User: The target is TrpR, YerC/YecD, from the Parcubacteria group.

Target sequence: MNLNTPQINSLVTALLAIKNQAEMKKFLRDLLTEEEIIEFGKRWQAAQMLNAQIPYSEIVKKTGLSSTTVARVAKWLKTGLGGYRLVLGRLTHHSNPSFGKGLS

Starting nanobody, numbered sequentially: QVQLVESGGGLVQAGGTLKLSCAASGSISGITSMAWYRQAPGKQRELVASILVDGSTYYADSVKGRFTISKDNAENTLYLRMNSLKPEDTAVYYCKAVQNIRGEKYDYWGQGTQVTVSS

A model of the two together, with the target as the first chain:
Amino acid sequence: MNLNTPQINSLVTALLAIKNQAEMKKFLRDLLTEEEIIEFGKRWQAAQMLNAQIPYSEIVKKTGLSSTTVARVAKWLKTGLGGYRLVLGRLTHHSNPSFGKGLS
Amino acid sequence: QVQLVESGGGLVQAGGTLKLSCAASGSISGITSMAWYRQAPGKQRELVASILVDGSTYYADSVKGRFTISKDNAENTLYLRMNSLKPEDTAVYYCKAVQNIRGEKYDYWGQGTQVTVSS
């Protein structure tokens, strides 16, 4: 797939303009169908579980995704363009910056 | 390289409580998940609980509602609080970390801590 078309580049620019979680939720809700938002959320959960080496059967059970979809997520996690791995790595800085007990 | 050191194991009576700790040290940036596994005598090592990069958790059915996994990112320490312990929870408990750096994935294991639950 060619990811460098003017339409795709324009969409990427719009996504990069978003500043926070609340703004991202608004844009995703306007852009995507409810079904697409839910599906993509499940795929992201599956990517995290696969990275943690949770068994496929438990991922299917927890996410409700088909085993075929889970296998596709696993393929892209391992041998795709590195997008899942990039985001996983970046979230180690954002996931819990100050939520430990005794921090106030 | 990541080093994982478990502690907090011991002997406890059924119904009791233990809290396991796993201190992570070394080159710990890029850890995207941590987990507890256990291996009972004569059995295969099994996943007990995981904490994922977004802070969400997974529990094996055998421990749901009794065990709680948590992480203190400031101390780089993973915990497992085990309540309502049963003799079948007797095992060596291992800490595991998954690290993602520059597109590469690395697994690290602690040496384990013994938990023994008596009748």

All structures and outcomes here are computed rather than measured, with each effect judged by comparing predicted interfaces.

What does V98->I do? The binder's V98, in CDR3, only grazes target N51.

Expert: It ranks better and is carried forward. I98 packs against target A52 and Q53, so its extra carbon probably reaches a surface that valine falls short of.

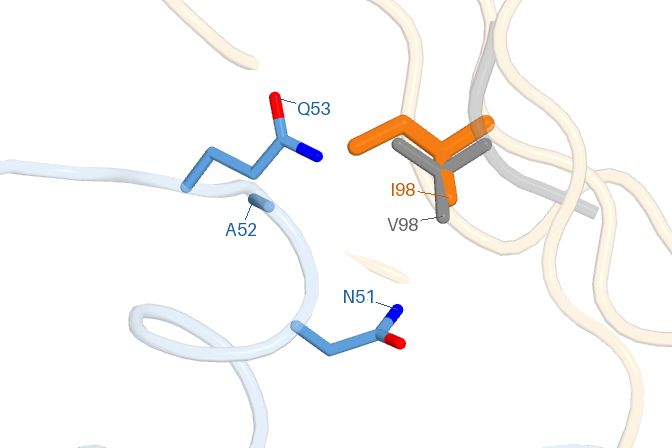
V98->I beside target N51, A52 and Q53, with the old side chain gray, the new one orange and the target's residues blue. The close-ups each come from a single predicted structure, whose polar contacts are dashed; the text follows the consensus of the predictions, so the two can differ.

User: What about G30->S, L52->Y and D54->Q? G30 in CDR1 brushes target T92. In CDR2, L52 rests on target Q48 and M49, while D54 packs against Q48 and hydrogen-bonds to it through backbone and side chain.

Expert: Predicted binding is far weaker, and the model cannot place the binder reliably. Tyrosine may crowd the leucine's site, but no mutation is isolated.

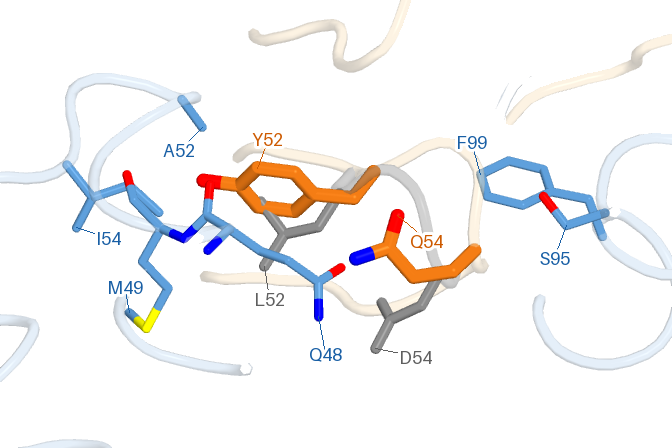
L52->Y and D54->Q, overlaid on the earlier design's pose, near target Q48 and M49.

User: And L52->P, G55->R and Y58->F, all in CDR2? L52 contacts target Q48 and M49, G55 skims target L103, and Y58 lies against target I54 and E58, hydrogen-bonding to the latter.

Expert: This is a large predicted loss, with no dependable pose. Proline could distort the loop, and phenylalanine lacks tyrosine's hydroxyl, though any of the three could contribute.

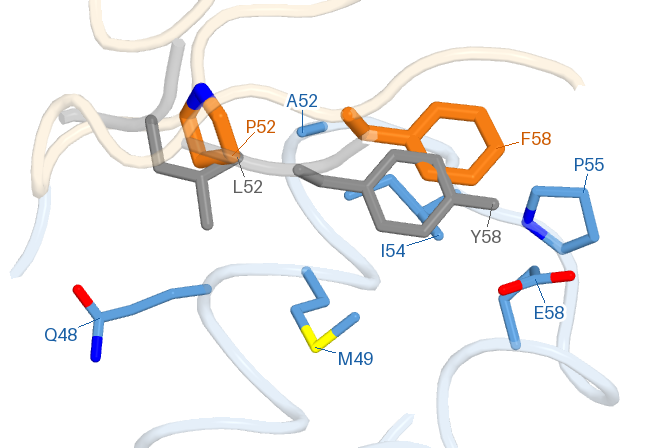
L52->P and Y58->F near target Q48, M49, I54 and E58.

User: How do S50->L and D54->N fare? S50 in CDR2 hardly reaches target I54, and D54 bonds to target Q48.

Expert: The variant ranks about level with the best design so far and is not kept. L50 packs against target A52 and I54, but N54 only grazes target Q45 and Q48. The pose shifts, costing binder T32, S33 and V53 some packing and bringing binder K64 near the like-charged target K61. Gains and losses plausibly cancel.

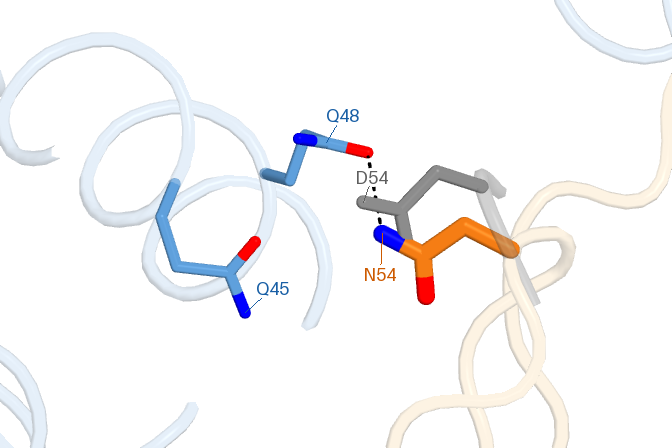
D54->N beside target Q45 and Q48.

User: What happens with G30->S, S33->A and D54->Y? G30 brushes target T92, S33 in CDR1 sits against target A52, and D54 holds target Q48.

Expert: The variant ranks worse. Its placement is uncertain, so contacts cannot say which mutation matters.

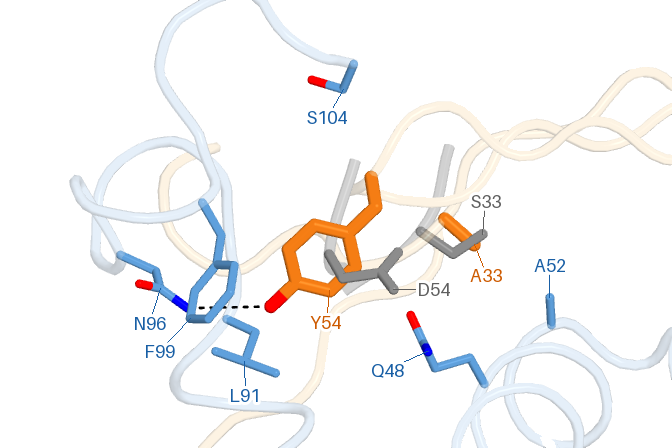
D54->Y and S33->A near target Q48, A52 and L91.

User: And D54->Y alone, replacing that same partner of target Q48?

Expert: It is expected to reduce affinity, again without a reliable pose. A bulky aromatic ring probably suits this site less well than a slimmer polar side chain.

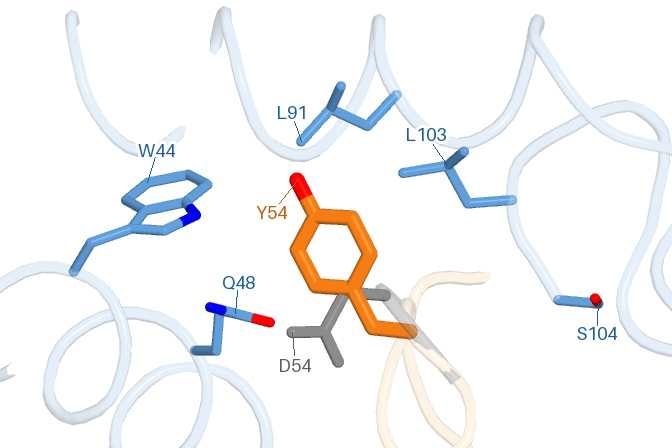
D54->Y among target W44, Q48 and L91.

User: What of L52->N, V53->H and I98->W? L52 touches target Q48 and M49, its neighbor V53 meets target Q48, L91 and T92, and I98 covers target A52 and Q53.

Expert: By the model, this variant is far less likely to bind, and no clear pose emerges. Swapping three aliphatic side chains for polar or larger ones may disrupt their packing.

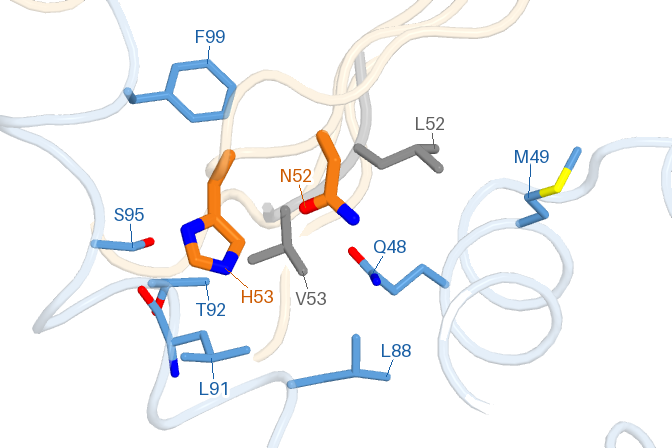
L52->N and V53->H, overlaid on the earlier design's pose, near target Q48, M49, L91 and T92.

User: How about T32->S? In CDR1, T32 hydrogen-bonds to target N51 and leans on target L88 and T92.

Expert: Predicted binding is essentially unchanged, so T32 stays. Serine retains the N51 bond and L88 contact, suggesting that the hydroxyl matters more than the methyl. In the shifted pose, binder N73 gains contact with target H93, while binder V53 leaves target T92.

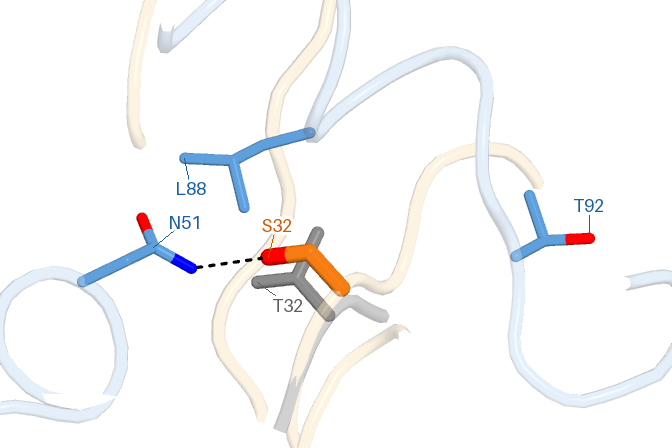
T32->S beside target N51, L88 and T92.

User: And Y58->M with N100->S? Y58 engages target I54 and E58, and N100 in CDR3 hydrogen-bonds to target N51.

Expert: Together they give a predicted loss. M58 packs against target M49, I54 and K62, while S100 has no lasting contact. The pose moves, bringing binder I31 and M34 onto target F99, but that apparently fails to offset losses that include both hydrogen bonds.

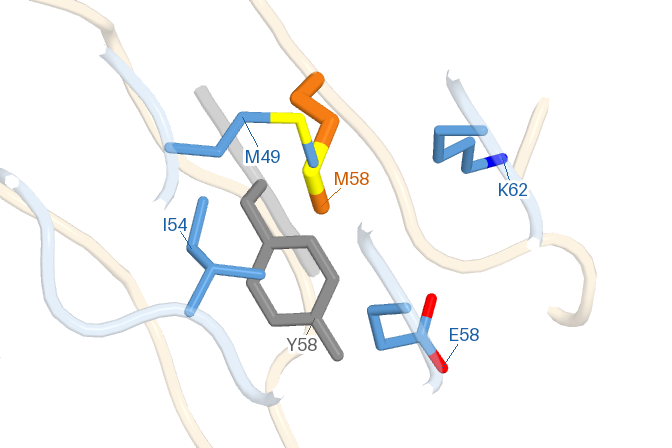
Y58->M among target M49, I54, E58 and K62.

User: What do G30->K, Y59->R and D107->S do? G30 brushes target T92, Y59 in CDR2 has no steady partner, and D107 in CDR3 hydrogen-bonds to target Q53.

Expert: Predicted binding is stronger, making this the best design so far. The pose shifts and K30 hydrogen-bonds to target H93, while R59 finds no partner and S107 only skims Q53. Lysine's reach may help, although the credit belongs to the set.

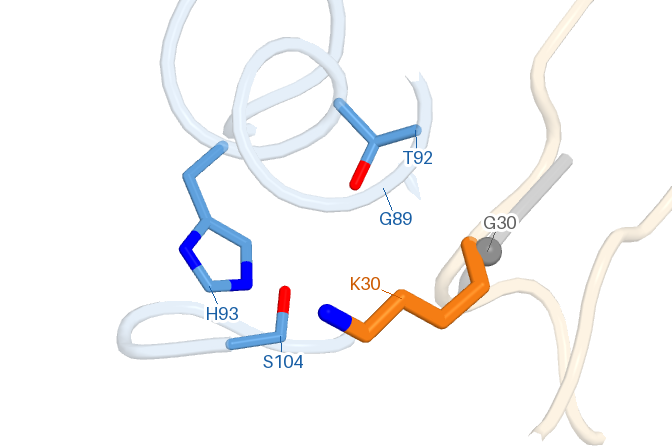
G30->K near target T92 and H93.

User: What about D54->T, R59->Y and K105->A? D54 bonds to target Q48, R59 has no stable contact, and K105 in CDR3 lightly touches target L50, N51 and Q53.

Expert: This variant ranks worse. T54 keeps packing and a hydrogen bond with Q48 but lacks the backbone bond, Y59 stays unengaged, and A105 grazes N51 and Q53. The pose shifts and binder K30 loses its bond to target H93, which may contribute.

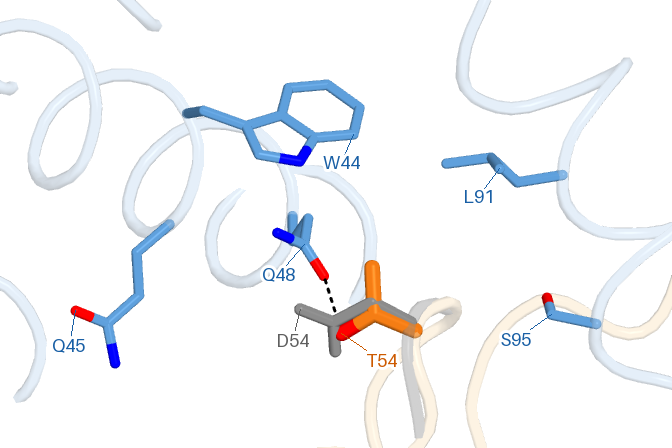
D54->T near target W44, Q45 and Q48.

User: And I28->F, D54->N and S107->R? I28 in CDR1 makes no consistent contact, D54 holds target Q48, and S107 skims target Q53.

Expert: The set is expected to reduce affinity greatly. With no trustworthy pose, contacts do not explain why.

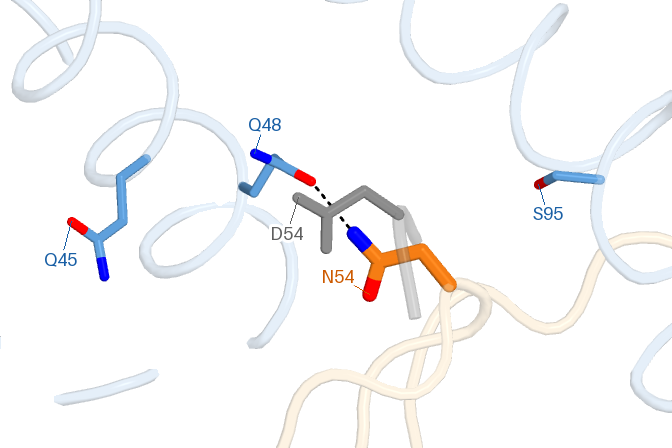
D54->N near target Q45, Q48 and S95.

User: How do I31->V, L52->Q and N100->Q fare? I31 in CDR1 grazes target T92, L52 rests on target Q48 and M49, and N100 bonds to target N51.

Expert: They rank far worse, leaving the binder's position unresolved. Every variant replacing L52 shows a large predicted loss, which suggests that its hydrophobic fit matters, though each carries other mutations.

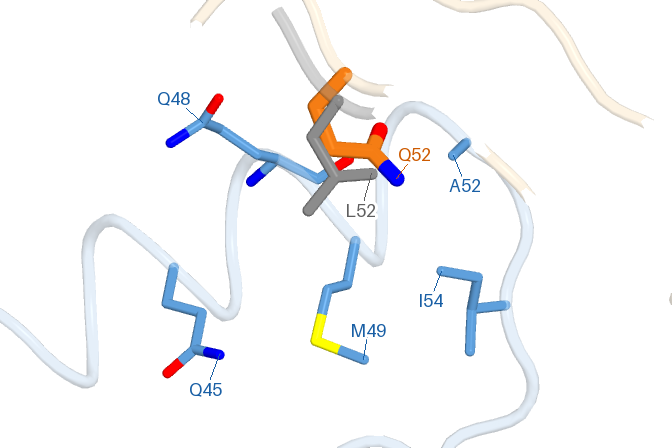
L52->Q beside target Q48, M49 and A52.

User: What about combining T32->S, D54->T and Y58->V? T32 contacts target N51 and T92, D54 bonds to target Q48, and Y58 engages target I54 and E58.

Expert: This is a predicted gain, and all three are kept. S32 and T54 still hydrogen-bond to N51 and Q48, while V58 settles against target M49 and K62. The pose shifts: binder K105 bonds to the backbone of target L50, and binder D61 loses both its salt bridge to target K61 and its unfavorable closeness to target E58. The smaller valine may permit a better seating, but it is not tested alone.

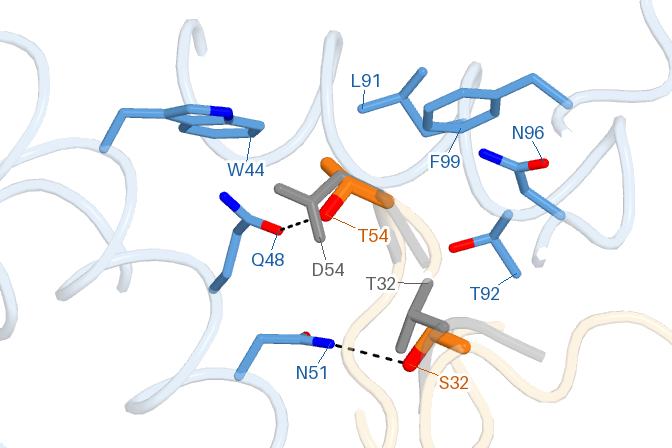
D54->T and T32->S near target Q48, N51 and T92.

User: And R59->I with K105->A? The backbone of R59 now hydrogen-bonds to target K62. K105 has its bond to target L50 and lies against target N51.

Expert: The pair is expected to enhance affinity and is carried forward. I59 preserves the backbone bond, and A105 only brushes target N51 and Q53. Binder A24 gains packing on target F99, while binder K96 loses hold of target Q53. These contacts do not clearly explain the gain.

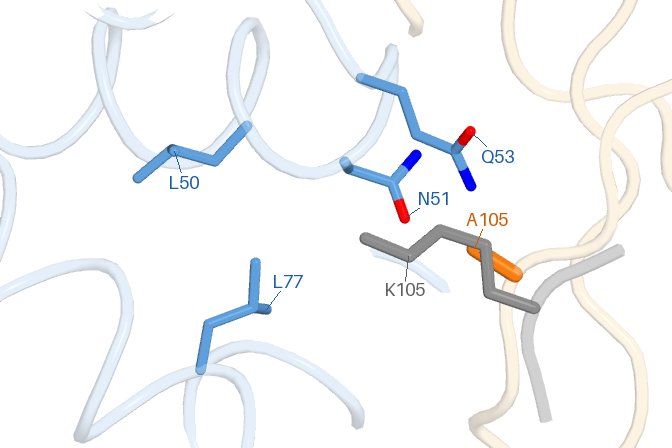
K105->A beside target L50, N51 and Q53.

User: What does T54->Q do? T54 packs against target Q48 and hydrogen-bonds to it.

Expert: The ranking hardly moves, so T54 stays. Q54 bonds to target W44 and Q48 and touches target L91, and binder D61 and K96 regain their links to target K61 and Q53. The cost of ordering a longer side chain may offset the added contacts.

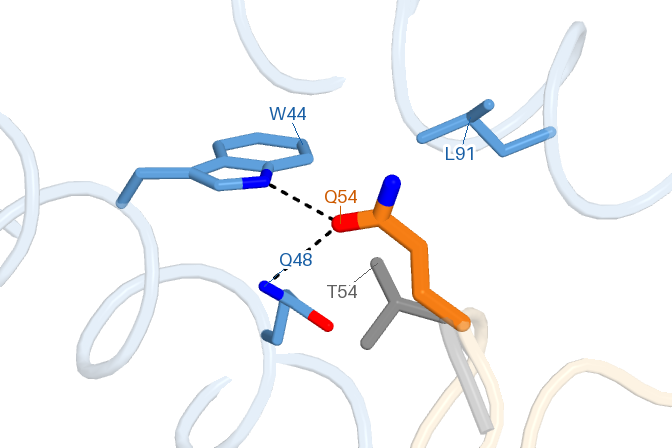
T54->Q among target W44, Q48 and L91.

User: Which design is best overall, and what does this target want from a binder?

Expert: The best carries G30->K, T32->S, D54->T, Y58->V, Y59->I, V98->I, K105->A and D107->S. It ranks far better than the start, with moderate confidence in its predicted interface.

Its sequence: QVQLVESGGGLVQAGGTLKLSCAASGSISKISSMAWYRQAPGKQRELVASILVTGSTVIADSVKGRFTISKDNAENTLYLRMNSLKPEDTAVYYCKAIQNIRGEAYSYWGQGTQVTVSS

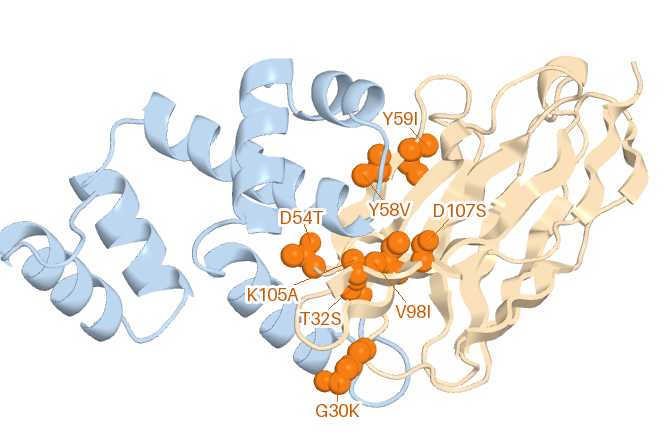
The whole final complex, with the target pale blue, the binder pale orange and side chains that differ from the start as orange spheres.

The predictions favor aliphatic packing: binder L52 on target Q48 and M49, V53 on target Q48, L91 and T92, V58 on target M49 and K62, and I98 on target A52 and Q53. Only the gain from I98 is shown in isolation.

Around these, they favor polar partners: a small hydroxyl side chain at binder position 32 and asparagine at 100 for target N51, and threonine or glutamine at 54 for target Q48. In the final model, binder D61 and E104 also form salt bridges with target K62 and R85, binder K30 meets target H93, and CDR1 and framework residues surround target F99.

The predictions argue against tyrosine at binder position 54 and, less certainly because those mutations come in groups, against replacing the binder's L52, V53 or N100.